# Designing a nanobody against histidine-containing phosphotransfer protein 4

The target is histidine-containing phosphotransfer protein 4 from Arabidopsis thaliana.

Target sequence: MTNIGKCMQGYLDEQFMELEELQDDANPNFVEEVSALYFKDSARLINNIDQALERGSFDFNRLDSYMHQFKGSSTSIGASKVKAECTTFREYCRAGNAEGCLRTFQQLKKEHSTLRKKLEHYFQASQ

Starting nanobody, numbered sequentially along its chain: EVQLVESGGGLVQPGGSLRLSCAASGFTFKRQMFIGWVRRAPGKGEELVAYIFLLLNITDYADSVKGRFTISADISKNTAYLQMNSLRVEDTAVYYCAKSNSVGKGPFDHWGQGTLVTVSS

Modelled complex:
């Protein structure tokens, strides 16, 4: 467990430290800018999943595809708690378990929102 | 020397398909890079057609090509691709591959020489 992982209560893993190692004088705001792209893209995925879940019939293949993308980007930025919820959601998709998907998606949105706020505070404090 | 080399252009009829390639030479694709395709039609300005941010595998497209074009990259081969389907006459342009190390997809800091795509009956 890295120091940043302890400060973020397990919301980030060592992949985030690898992002910080890419930041240099040529790209001095790299981590903050990459994080902004992650939240813009993940918000779009969340909206797509919200819409798919409200149709009244579940297309588990489409939901799994969205979560595959979400899990991939979350892994790359080191968003460990969000990644865990993506994994659980995908398991429910493969099982055809609509109630599990709904509960997991609500928890995912909560973890995602919490991470966003923690990172906003982190970047403000480092200025 | 840092080079981006495009290939795969040519003459195709409307409704046809082409696959463009962009090979890096003298450097390797890195996760922090954006790779984009920009096109320039005669008498028109430049249009960013598509880009891919390698770290997050995020892609985006100009509205004029959404649903028809797909950008991808294979970091292990230092190559990016633009699959162009359902081509239209208005897609006729010189297509340039470009890269940026700056987050936010531009301005691009290195450009290829371009490959001509002509869509005509």

All structures and binding outcomes here are computed, and would need experiments to confirm them.

## Gln32 to Ile, Val103 to Tyr

Can we order the binder with glutamine 32 to isoleucine and valine 103 to tyrosine without worrying about losing binding? No, predicted binding drops, so the starting design remains our reference.

In CDR1, position 32 trades the target's Phe30 for Leu22. In CDR3, tyrosine keeps valine's contacts with target Glu33 and Leu37 but also leaves Phe30. Uncovering that aromatic ring may be the cost, though either mutation could be responsible.

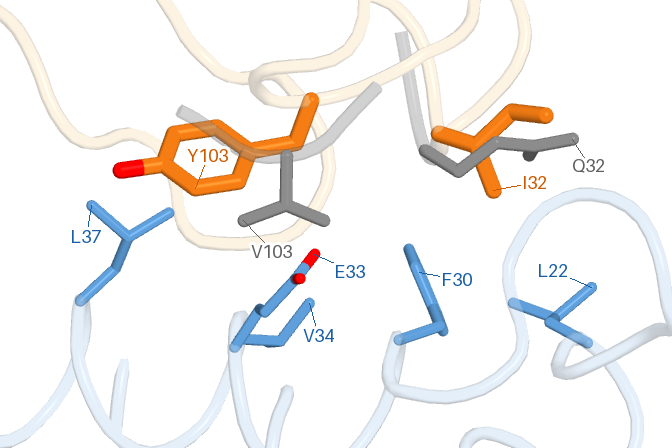
Glutamine 32 to isoleucine and valine 103 to tyrosine, with old side chains gray, new ones orange, and target residues including Leu22 and Phe30 blue. Here and below, any dashes link polar atoms that lie close in one sampled model; only those that persist from model to model count as bonds in the text.

## Asn101 to Gln, Val103 to Pro

Would asparagine 101 to glutamine with valine 103 to proline hurt how this binder sticks? No, the prediction shows no real effect, and the reference stays.

Proline's compact ring holds on to target Phe30 and Glu33 and exchanges Leu37 for Val34, apparently a fair trade. Binder position 101 still only grazes the target, while neighboring Ser102 gains a backbone hydrogen bond to target Asn27.

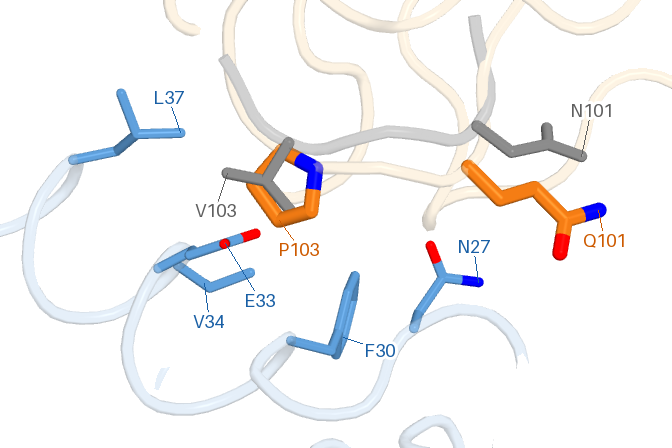
Asparagine 101 to glutamine and valine 103 to proline, with target Asn27, Phe30 and Val34.

## Val103 to Pro, Gly104 to Lys

Suppose we introduce valine 103 to proline and glycine 104 to lysine. What happens to binding? It is predicted to improve, and this mutant becomes the reference.

Proline rests on target Phe30 and Glu33, giving up Leu37. Lysine brushes Glu33, where glycine has no lasting contact. Attraction between opposite charges may help, as may a stiffer CDR3, but neither mutation is tested alone.

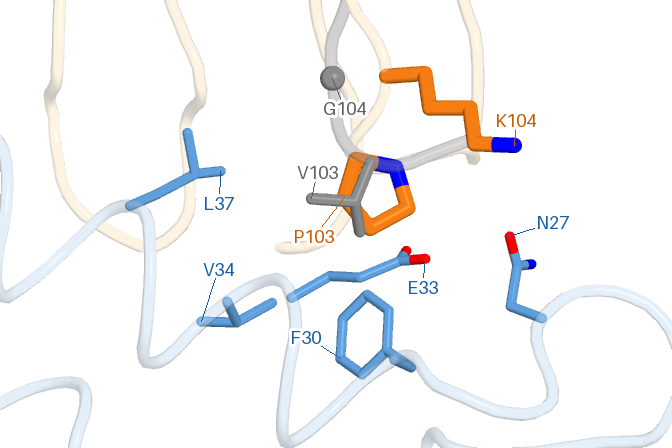
Valine 103 to proline and glycine 104 to lysine, with target Phe30 and Glu33.

## Arg31 to Val, Leu56 to Val

Say we engineer in arginine 31 to valine and leucine 56 to valine. Gain, loss, or no real change? A large predicted loss, so neither is kept.

The mutant cannot be placed reliably on the target. In the reference, Arg31 in CDR1 only skims target Ser76, whereas Leu56 in CDR2 nestles among target Val34, Leu37, Tyr38 and Ser73. Valine may be too short to fill that space, although losing arginine's charge could also matter.

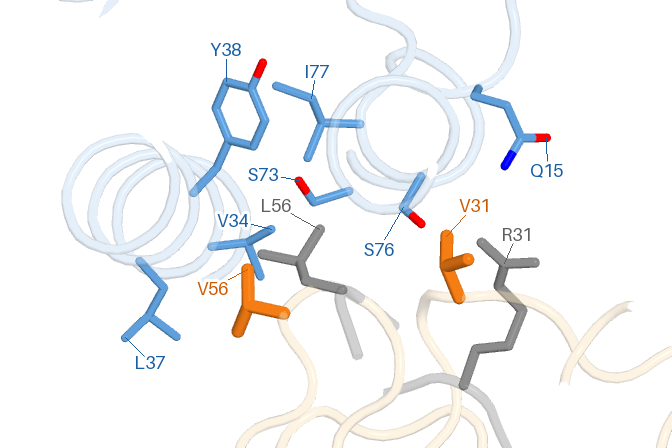
Arginine 31 to valine and leucine 56 to valine, with target Val34, Tyr38 and Ser76.

## Gln32 to Arg, Phe34 to Ser, Ser100 to Gly

Are glutamine 32 to arginine, phenylalanine 34 to serine and serine 100 to glycine harmful or helpful to the complex? Helpful, by prediction, and all three join the reference.

Glutamine lies against target Leu22 and Phe30. Arginine keeps Phe30, donates a hydrogen bond to Leu22's backbone and forms a salt bridge with Asp24. Binder position 34 loses a faint contact with target Leu37, and position 100 has no steady contact either way. Elsewhere, binder Phe53 reaches target Phe30, and binder Lys104 pairs with target Glu33. The credit belongs to the set.

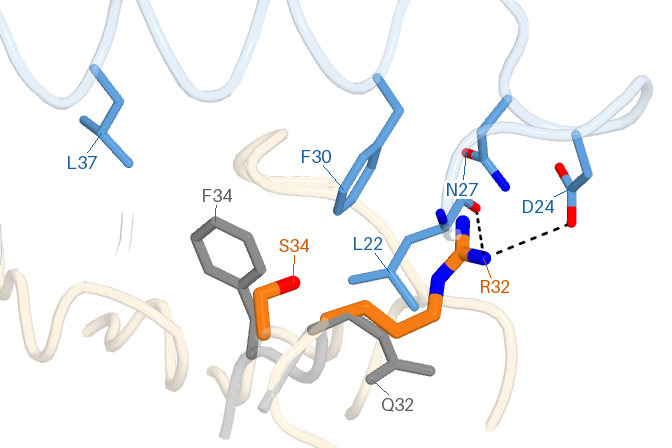
Glutamine 32 to arginine and phenylalanine 34 to serine, with target Leu22, Asp24 and Phe30.

## Leu56 to His, Ile58 to Tyr

Can we safely order leucine 56 to histidine with isoleucine 58 to tyrosine? No, binding is expected to fall sharply, and the reference stands.

No dependable bound arrangement emerges. In the reference, leucine meets target Val34, Tyr38 and Ser73, and isoleucine meets Leu37 and Asp41. Rigid, more polar rings plausibly fit this helical surface less well than aliphatic side chains.

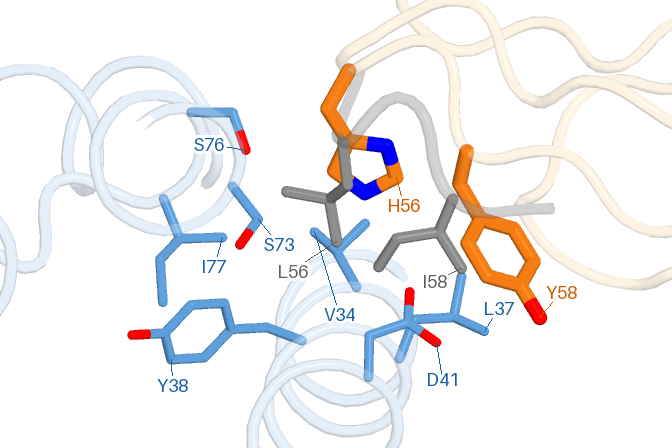
Leucine 56 to histidine and isoleucine 58 to tyrosine, with target Leu37, Tyr38 and Asp41.

## Arg32 to Tyr, Asn101 to Gln

Would arginine 32 to tyrosine with asparagine 101 to glutamine hurt binding? Yes, it is predicted to hurt, so we keep the reference.

Tyrosine leans on target Leu22 and Phe30 but loses the Asp24 salt bridge and the hydrogen bond to Leu22. Glutamine's new backbone hydrogen bond to target Asn27 does not rescue the pair. The lost bonds or the ring's bulk might contribute, but this mutant cannot separate them.

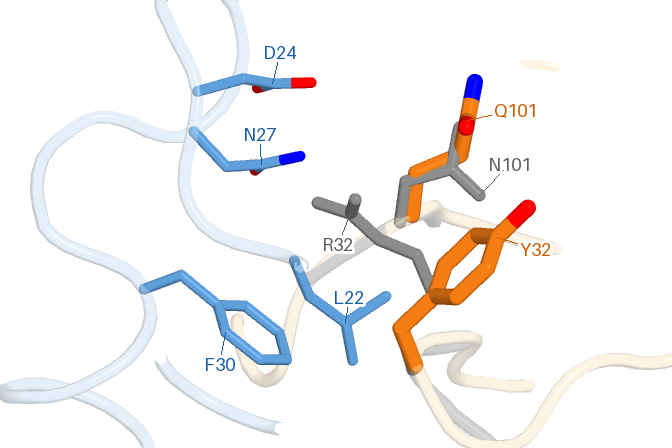
Arginine 32 to tyrosine and asparagine 101 to glutamine, with target Asp24, Asn27 and Phe30.

## Ile58 to Val

Suppose we make only isoleucine 58 to valine. What happens? Predicted binding improves slightly, giving a new reference.

Valine preserves the contacts with target Leu37 and Asp41, and binder Leu56 now also settles against Leu37. Removing one carbon may let CDR2 sit a little more snugly.

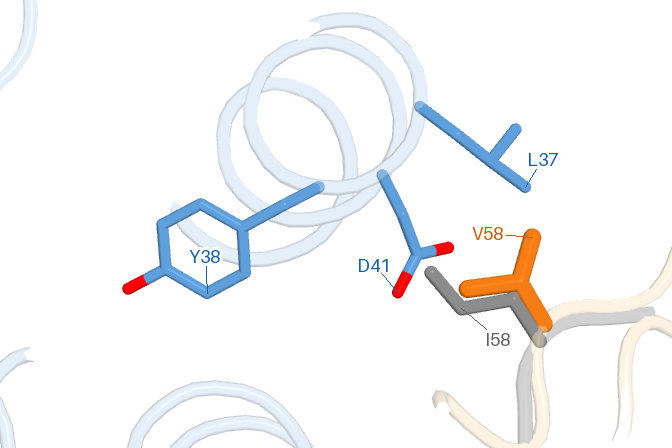
Isoleucine 58 to valine, with target Leu37, Tyr38 and Asp41.

## Asn101 to Thr, Lys104 to Arg

Say we build asparagine 101 to threonine with lysine 104 to arginine. Gain, loss, or no change? A computed loss, and both are set aside.

Arginine retains lysine's packing and salt bridge with target Glu33. Threonine adds a backbone hydrogen bond to target Asn27, and binder Lys105 no longer sits near the like charge of target Lys40. These contacts do not explain the decline.

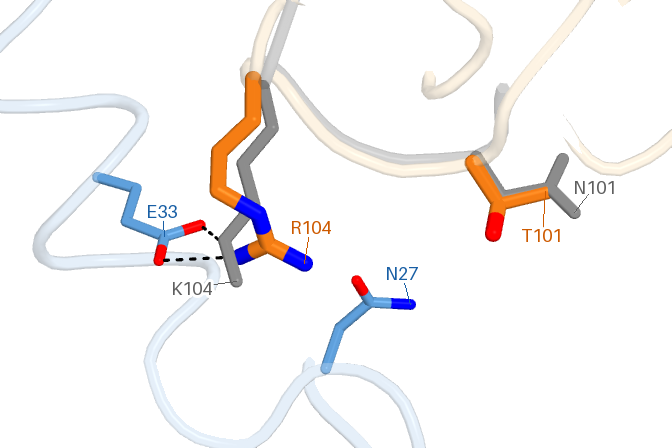
Asparagine 101 to threonine and lysine 104 to arginine, with target Asn27 and Glu33.

## Arg32 to Gln, Val58 to Ile, Lys105 to Glu

Is combining arginine 32 to glutamine, valine 58 to isoleucine and lysine 105 to glutamate harmful or helpful? Neither: the prediction is roughly neutral, leaving the reference unchanged.

Glutamine touches target Leu22 and Phe30 without arginine's polar bonds, and isoleucine keeps valine's partners. Glutamate removes a positive charge near target Lys40, while binder Asn101 gains a backbone hydrogen bond to target Asn27. Gains and losses may cancel, or each may simply be small.

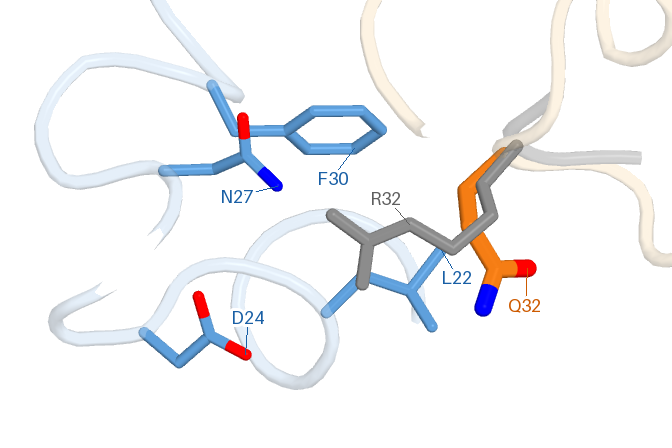
Arginine 32 to glutamine, with target Leu22, Asp24 and Phe30.

## Phe53 to Leu, Asn101 to Glu

Can we order phenylalanine 53 to leucine with asparagine 101 to glutamate and count on keeping binding? No, modelled binding drops steeply, and neither goes forward.

Phenylalanine in CDR2 spans target Phe30, Val34 and Leu37, while leucine scarcely reaches the last two. Binder Val58 also loses Leu37. New contacts, including glutamate's backbone hydrogen bond to target Asn27 and a salt bridge from binder Arg31 to target Glu18, do not compensate. Lost hydrophobic packing is a likely cause, though adding negative charge near an acidic surface could contribute.

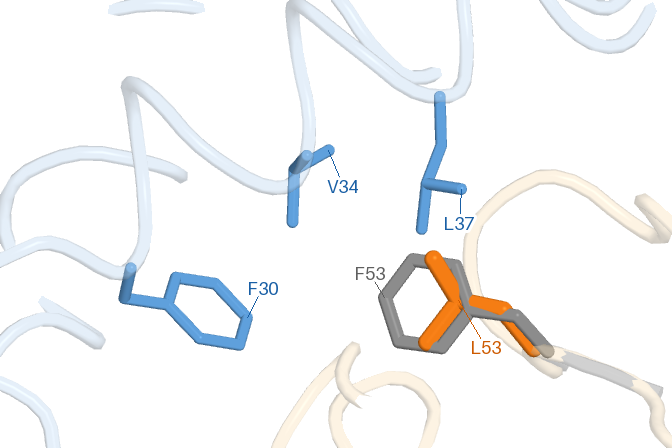
Phenylalanine 53 to leucine, with target Phe30, Val34 and Leu37.

## Arg32 to His

Would arginine 32 to histidine hurt how the binder sticks? No, little effect is predicted, and the reference keeps arginine.

Histidine rests on target Leu22 and Phe30 without either of arginine's polar bonds, so the Asp24 salt bridge appears dispensable. Binder Arg31 may compensate by bonding with target Gln15 and Glu18.

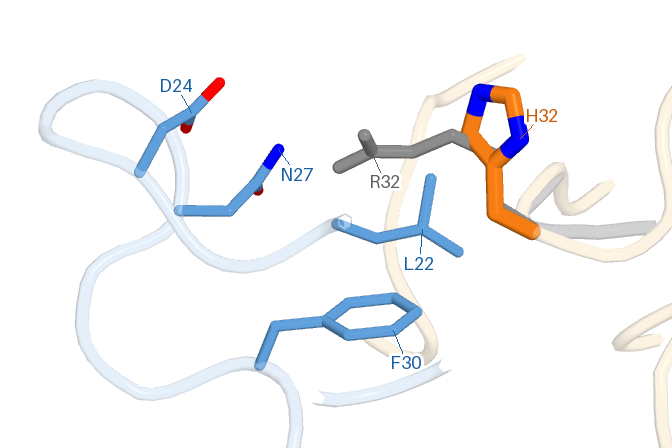
Arginine 32 to histidine, with target Leu22, Asp24 and Phe30.

## Arg31 to Thr, Arg32 to Trp

Suppose we introduce arginine 31 to threonine and arginine 32 to tryptophan. How does binding respond? It is expected to weaken, so the reference holds.

Threonine loses a hydrogen bond to target Ser76. Tryptophan covers target Leu22 and Phe30 but gives up the polar bonds to Leu22 and Asp24. The ring may be too bulky, or removing both positive charges may cost too much beside this acidic region.

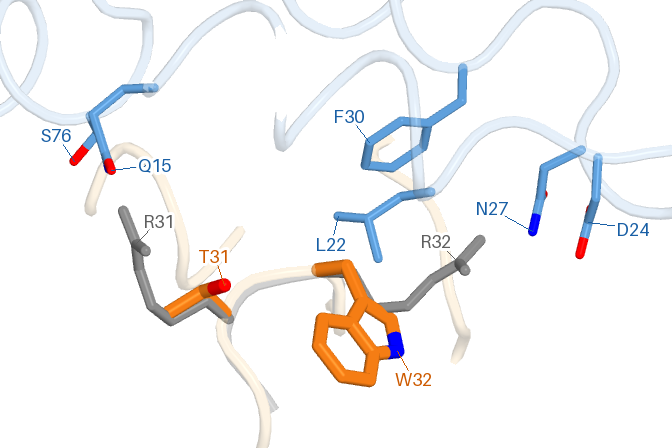
Arginine 31 to threonine and arginine 32 to tryptophan, with target Asp24, Phe30 and Ser76.

## Met33 to Asn, Asn57 to Gly

Say we engineer in methionine 33 to asparagine and asparagine 57 to glycine. Gain, loss, or neither? A slight predicted gain, and this mutant becomes the reference.

Neither position touches the target steadily, before or after, so contacts offer no explanation. The mutations might adjust the shapes of CDR1 and CDR2.

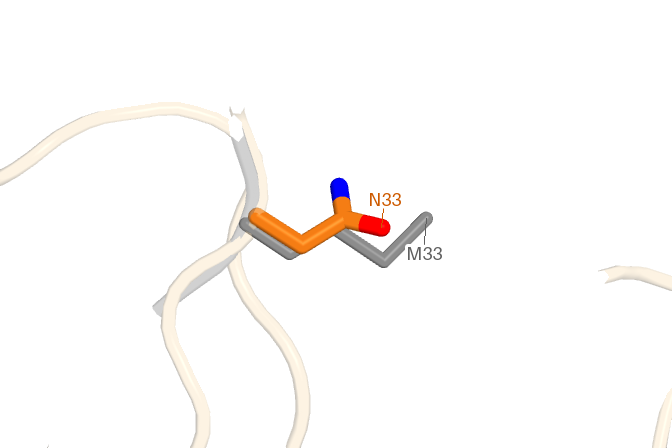
Methionine 33 to asparagine, with no target residue close enough to draw.

## Pro103 to Lys

Is proline 103 to lysine harmful or helpful? Very harmful, by prediction, so proline stays.

Proline fits against target Phe30, Glu33 and Val34, whereas the mutant has no trustworthy bound structure. Despite the nearby glutamate, a long, charged side chain probably suits this largely nonpolar spot poorly, and the loop loses proline's constraint.

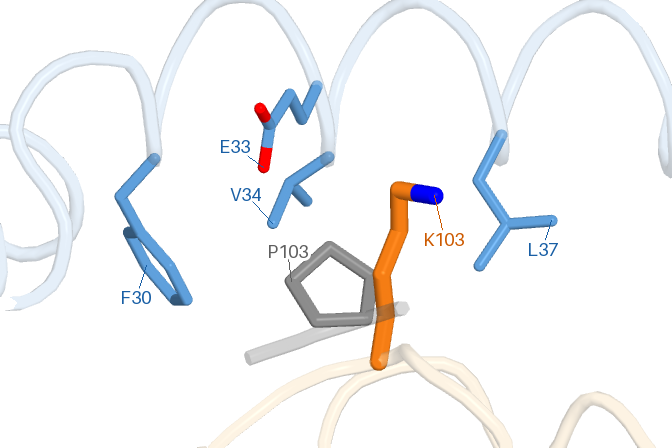
Proline 103 to lysine, with target Phe30, Glu33 and Val34.

## What does this target want from a binder?

The best design is the reference carrying Arg32, Asn33, Ser34, Gly57, Val58, Gly100, Pro103 and Lys104. It is predicted to bind far better than the starting nanobody, with a confidently modelled interface.

Final sequence: EVQLVESGGGLVQPGGSLRLSCAASGFTFKRRNSIGWVRRAPGKGEELVAYIFLLLGVTDYADSVKGRFTISADISKNTAYLQMNSLRVEDTAVYYCAKGNSPKKGPFDHWGQGTLVTVSS

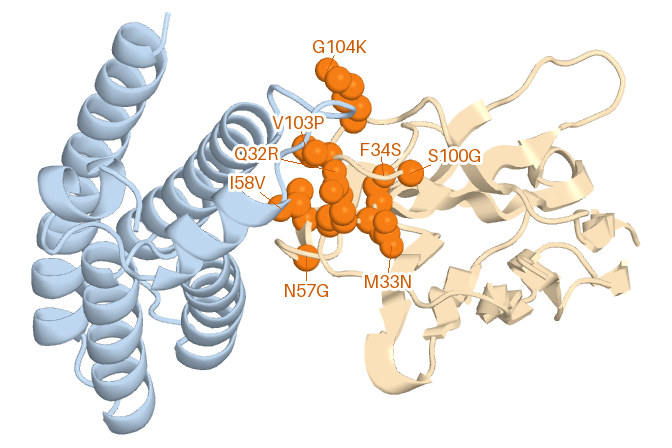
The final complex, with the target pale blue, the binder pale orange and side chains that differ from the start as orange spheres.

The predictions favor hydrophobic cover over the target's helical Phe30, Val34, Leu37 and Tyr38. On the binder, that means an aromatic ring at 53, leucine at 56, a small branched side chain at 58 and a compact residue such as proline at 103. Binder Leu55 adds packing and a backbone hydrogen bond at target Ser76.

Around that core, the favored design pairs binder Arg32 with target Asp24 and binder Lys104 with target Glu33, although histidine serves about equally at 32. Extra hydrogen bonding from binder position 101 brings no evident benefit.

The predictions argue most directly against lysine at 103. With less certainty, because the mutations come in pairs, they also disfavor shrinking 53 or 56, putting polar rings at 56 or 58, placing large aromatics at 32 or 103, and removing both CDR1 arginines.